The surface covered by this binder is built mostly from helices and the loops beside them, with a little help from neighbouring strands. It belongs to a GNAT family N-acetyltransferase from the fungal family Nectriaceae. The binder is a 69-residue minibinder that meets it with its first and second helices. All the structures and outcomes here come from computer prediction, not measurement, and real binding may differ.

Target sequence: MDVKKTSDSTTLKLRTHRPGDMGFITYRHAVIYVQDYGLPSCFERDVGRIAADFLDTYDPDMERCWIAERDGNFLGSIALVKHKDVENTAMIRLLLVEREARGLGLGTKLVQQCVEFAKEAGYKQIRLWTLTQLTTARRLYKNAGFEILRTEPQDAWGGVPKEEWGLCLYEL

Starting binder: MTKEELLKRVDSLINLIEGAGFKNLAAEAALMRRAEELWVGLFDDKISNDEVYERSKELLADIEAEMAQ

Folding the sequences together gives this model.
Amino acid sequence: MDVKKTSDSTTLKLRTHRPGDMGFITYRHAVIYVQDYGLPSCFERDVGRIAADFLDTYDPDMERCWIAERDGNFLGSIALVKHKDVENTAMIRLLLVEREARGLGLGTKLVQQCVEFAKEAGYKQIRLWTLTQLTTARRLYKNAGFEILRTEPQDAWGGVPKEEWGLCLYEL
Amino acid sequence: MTKEELLKRVDSLINLIEGAGFKNLAAEAALMRRAEELWVGLFDDKISNDEVYERSKELLADIEAEMAQ
């Protein structure tokens, strides 16, 4: 993201991923969601797999990871990837917003960035999965116009149900 | 108030907590937890509209009291 204001050296900046970012994103998910929030350790494993898969099959024309920073400090991330099974469909992955970035509207900006990129890349819809207990994420997606498509039980992350959300890009 | 209006009301409280710059981080976390409980309770139809409205008024008062510190 090119910053437009010269007087705002502390303004949020968005950049694409670099070596080390997937490891850092995984680390931050583990601290926030496993260590502090109390999700089981397999959550970190699964985030690590998502991050590794992103790198393994990365297509820069159709996929993107954004890192949000201020003064070189990581404040959040989001990734948009291809859906493995549904044609013309993108998936949101790896959304994270640091506590110190609350009040900056960063979550909204990151989701908007994903939606804009998905439209430009030609996707017809965006899907995502989240846990029903992750209120901040659910609120962000609801406010961005996503709708719940289904809720499924799952055993891994402490048995917390997961929700699939979706946004149709060309019926809006 | 409708469910949708109340969700926007609780959203506004969450935004206020996030933007207030509280010095007492434990108090901020407790206020945020209360706001999030209202939001999810309303969204999932676990808390009635009337209860959400009443608790949101109490929450706003507590947010304002903490901002004054």

A script chose the mutations, making each on the best design so far. The first step was E18L, in the binder's first helix, where Glu18 rested against the target's Arg102. Incorporating it was predicted to reduce affinity sharply. The variant had no reliable placement on the target, so its contacts could not be read. Leucine probably made a poorer neighbour for a positively charged arginine than the acidic glutamate had.

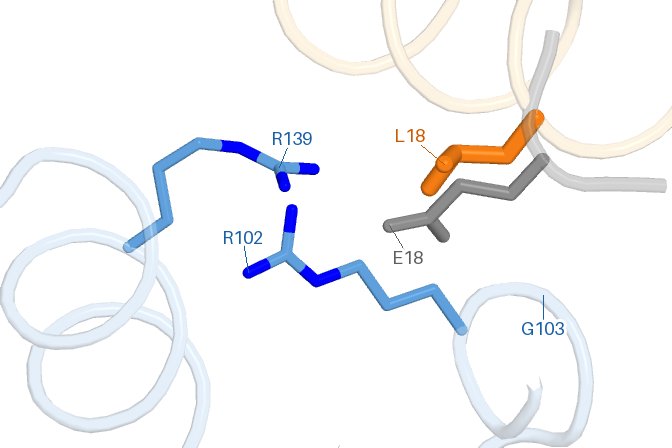
E18L beside Arg102, Gly103 and Arg139, with the old side chain in gray, the new one in orange and target residues in blue. In every panel, a dashed line is a polar contact in that particular model; the text goes by what most predictions agree on, which may be fewer bonds.

E36A moved to the second helix, where Glu36 lay against the target's Thr135 and formed a hydrogen bond with Thr136. The computed verdict was an impaired binder. Again, no trustworthy arrangement of the two proteins emerged. Alanine's side chain is only a methyl group, so it presumably supplied neither the reach nor the polar tip of glutamate.

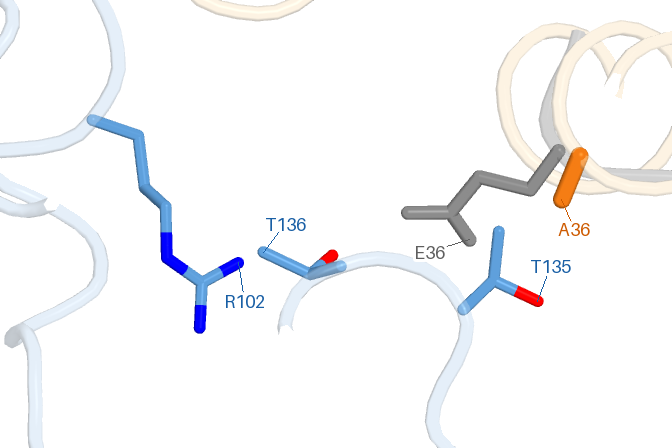
E36A with the target's Arg102, Thr135 and Thr136.

Next came W39Q, one turn along the same helix. Trp39 lay against the target's Arg138, Arg139 and Lys142. With glutamine in place, the modelled binding was far worse than for the best design so far, and the binder's position became uncertain. A broad aromatic ring can cover the greasy stems of arginine and lysine and attract their positive ends, which likely explains why a slim amide was no substitute.

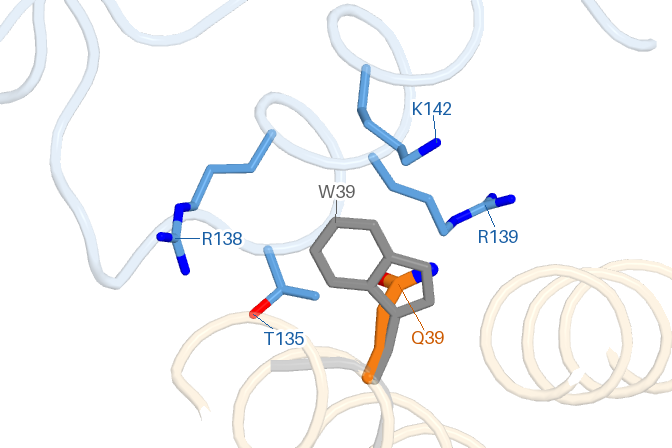
W39Q, laid onto the earlier design's pose, with the target's Thr135, Arg138, Arg139 and Lys142.

D44K reversed a charge on the second helix. Asp44 formed a salt bridge, a pairing of opposite charges, with the target's Arg138, but also sat near its similarly charged Glu163. Introducing lysine greatly decreased the predicted affinity. The variant could not be placed with confidence. Repulsion from Arg138 apparently outweighed anything gained near Glu163.

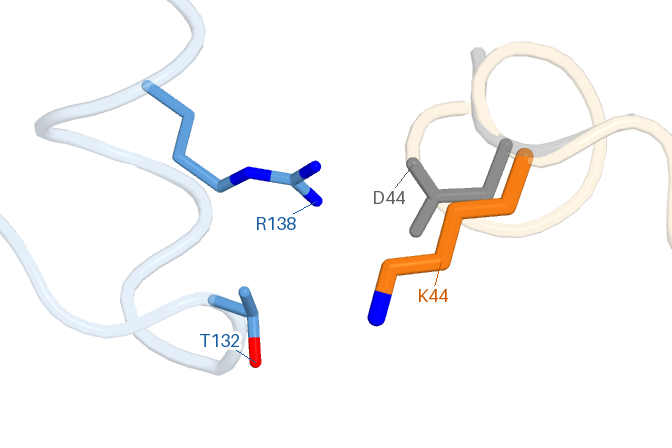
D44K, laid onto the earlier design's pose, with the target's Thr132 and Arg138.

L25K changed a second-helix leucine that only grazed the target's Arg99. The variant's predicted affinity came out about even with the best design so far. Lys25 made no lasting contact, suggesting that this position lay too far toward the edge to matter much. The starting design was kept.

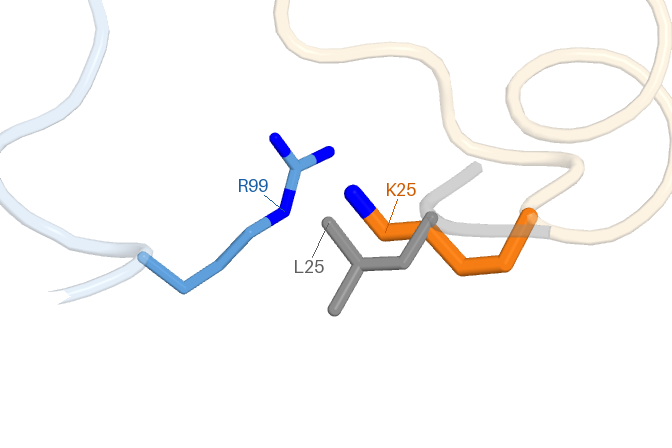
L25K near the target's Arg99.

E36Y returned to the glutamate that touched the target's Thr135 and Thr136. This mutant was expected to bind less tightly than the best design so far. Yet Tyr36 kept both the packing on Thr135 and the hydrogen bond to Thr136, so the contacts did not explain the loss. Like alanine, tyrosine lacks a negative charge, which may have mattered on such a positive surface.

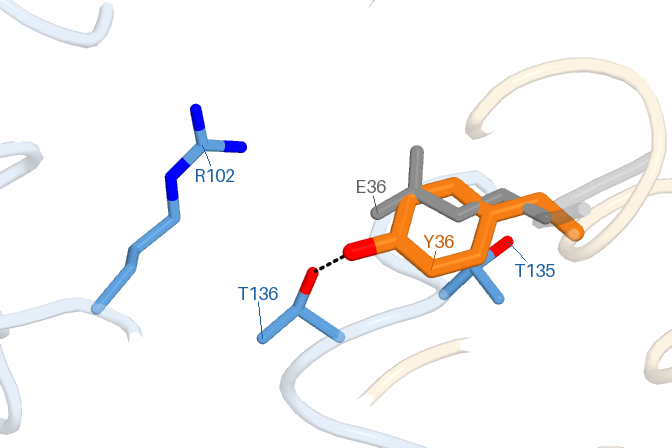
E36Y with the target's Arg102, Thr135 and Thr136.

I14F altered the first helix, where Ile14 leaned on the target's Arg139. Incorporating phenylalanine boosted the predicted affinity. Phe14 had the same partner, but a flat ring probably suited the arginine's flat, charged end better than a branched aliphatic chain did. I14F was carried forward into a new best design so far.

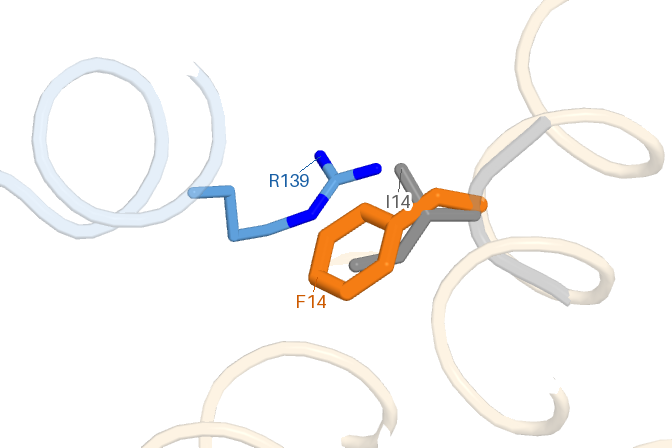
I14F against the target's Arg139.

E28D shortened an acidic side chain on the second helix by one carbon. Glu28 had formed a salt bridge with the target's Arg99 at the start, but had no stable contact in the Phe14 design. The computed verdict was an improved binder. Asp28 made salt bridges to Arg99 and Arg102, perhaps because the shorter, less flexible chain held its charge within reach of both. E28D was kept alongside I14F.

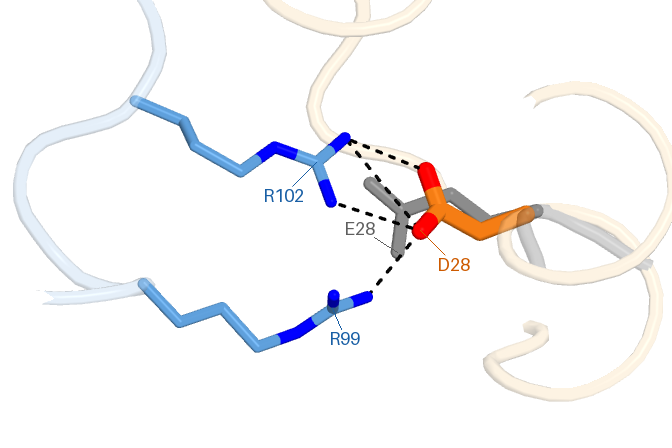
E28D with the target's Arg99 and Arg102.

D28Y then put an aromatic ring in place of the aspartate bridging those arginines. With tyrosine there, the target was predicted to be held less well than by the best design so far. Tyr28 rested on Arg99, but the salt bridges were gone. At this spot, a well-placed charge seemed to be worth more than a ring.

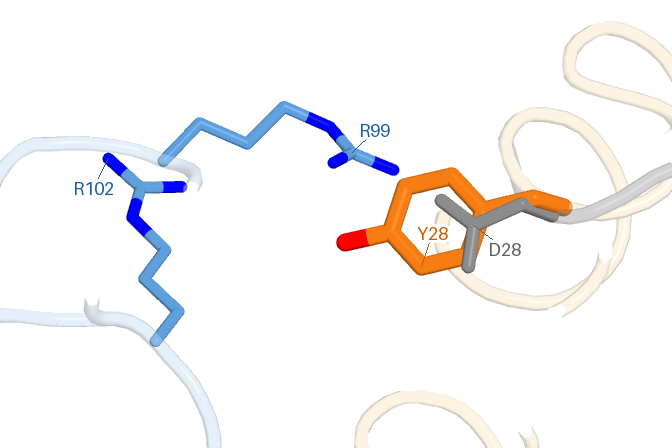
D28Y with the target's Arg99 and Arg102.

W39E revisited the binder's tryptophan, which now lay against the target's Thr135, Arg138 and Arg139. Introducing glutamate caused a large drop in predicted affinity. No dependable pose was found. Although an acid might look like a natural partner for arginines, its charge apparently could not replace the tryptophan's broad surface.

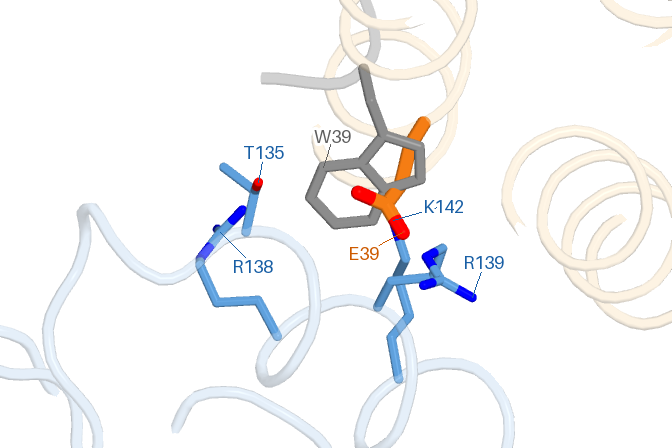
W39E with the target's Thr135, Arg138, Arg139 and Lys142.

W39Y swapped that same tryptophan for a smaller aromatic residue. Its computed affinity came out far behind the best design so far. Tyr39 still touched the target's Thr135 and Arg139, but lost Arg138. Elsewhere the binder gained contacts: Phe14 reached Thr135, while Asn15 formed a hydrogen bond and Glu18 a salt bridge with Arg139. These did not compensate, which suggests that position 39 needed the size and shape of tryptophan's double ring.

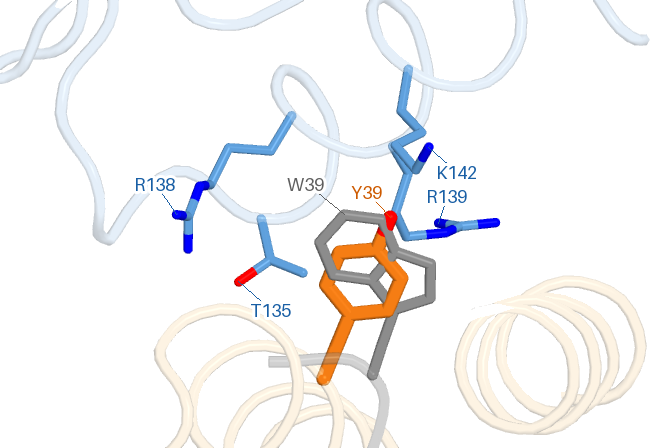
W39Y with the target's Thr135, Arg138, Arg139 and Lys142.

E4R reversed a charge early in the first helix, where Glu4 had by now formed a salt bridge with the target's Lys142. The mutant was expected to bind more weakly than the best design so far. Arg4 found no steady partner, as would be likely for a positive side chain facing a lysine.

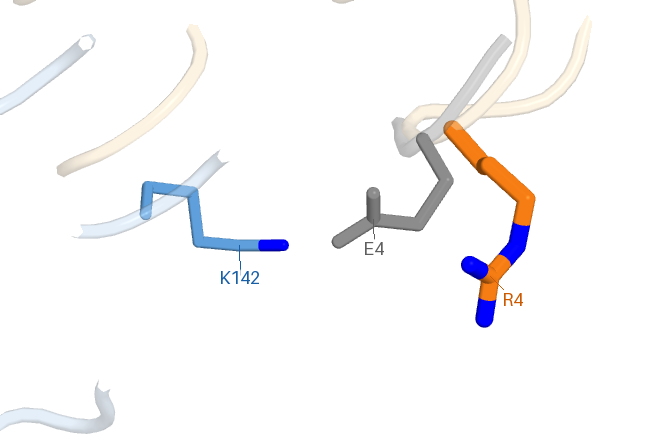
E4R near the target's Lys142.

W39Q was then tried in the design carrying Phe14 and Asp28, with Trp39 resting on the target's Thr135, Arg138 and Arg139. Incorporating it cut the predicted affinity steeply. As before, the binder had no convincing placement. The gains at positions 14 and 28 apparently had not made the large ring dispensable.

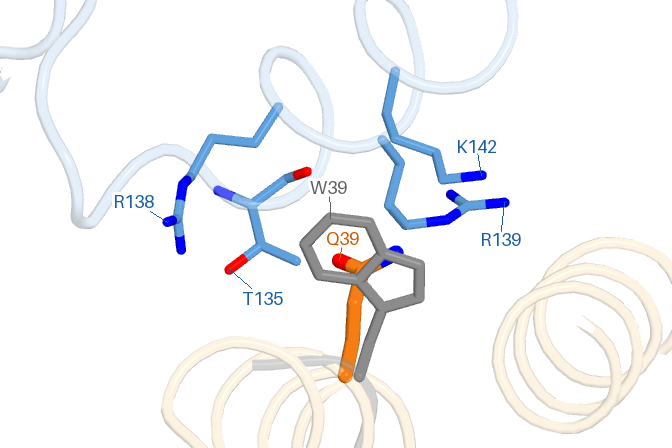
W39Q in the Phe14 and Asp28 design, laid onto the earlier pose, with the target's Thr135, Arg138, Arg139 and Lys142.

E36D shortened the binder's Glu36, which at this stage touched only the target's Thr135. The computed verdict was a severely impaired binder. Asp36 kept that packing and even added a hydrogen bond to Thr135, so the contacts offered no explanation. Charge alone was evidently not enough. Taken with the alanine and tyrosine results, this hinted that the position needed glutamate's length and charge together.

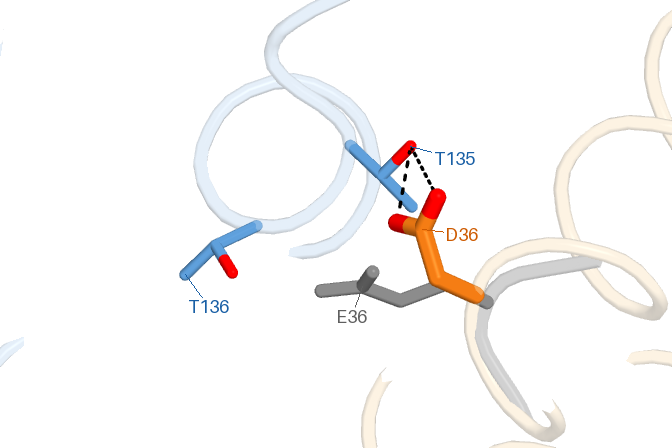
E36D with the target's Thr135 and Thr136.

V40N changed the residue next to Trp39, a valine that sat against the target's Thr135. With asparagine in place, the modelled binding was better than for the best design so far. Asn40 preserved the packing and added hydrogen bonds to Thr135 and Arg138. Its small amide probably satisfied polar groups that valine could only lie beside. V40N was carried forward.

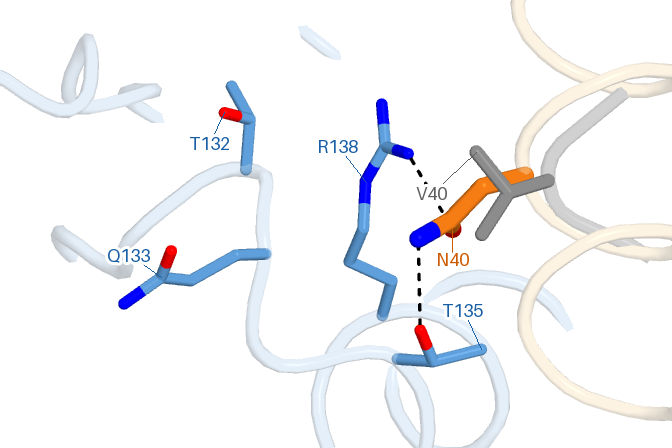
V40N with the target's Thr132, Gln133, Thr135 and Arg138.

The best design overall combined I14F, E28D and V40N. It was predicted to bind far better than the starting design, with a confidently modelled interface.

Final binder: MTKEELLKRVDSLFNLIEGAGFKNLAADAALMRRAEELWNGLFDDKISNDEVYERSKELLADIEAEMAQ

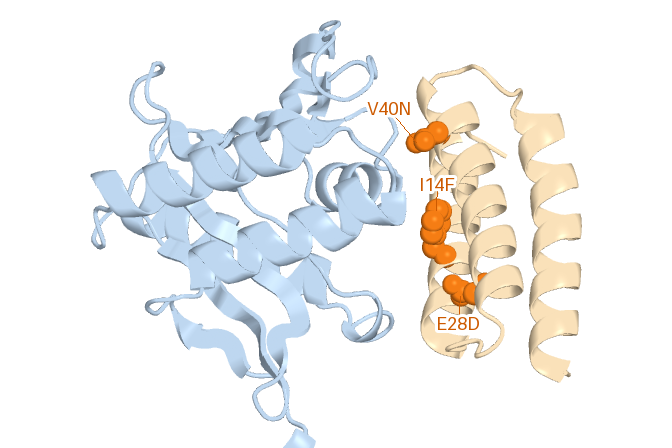
The final complex, with the target in pale blue, the binder in pale orange and the side chains that differ from the start as orange spheres.

For this target, the predictions favor an aromatic centre surrounded by well-placed acids. In the centre, binder position 39 needs tryptophan to span the target's Thr135, Arg138, Arg139 and Lys142. Position 14 prefers phenylalanine to isoleucine against Arg139, and position 40 prefers asparagine to valine beside Thr135 and Arg138. The binder's Phe43 also covers Arg138, Lys142, Ile148 and Trp165, and its Asp11 meets Arg139 and Asn143, though neither was tested by mutation.

Around that centre, the favored pairings of binder with target are Glu4 with Lys142, Glu18 with Arg102, Asp28 with Arg99 and Arg102, Glu36 with Thr135, and Asp44 with Arg138. The acids are not interchangeable, since the shorter one did better at position 28 and the longer one at 36. The predictions argue against positive charges at positions 4 and 44, uncharged replacements at 18, 28 and 36, and shrinking the tryptophan at 39, even to another aromatic ring.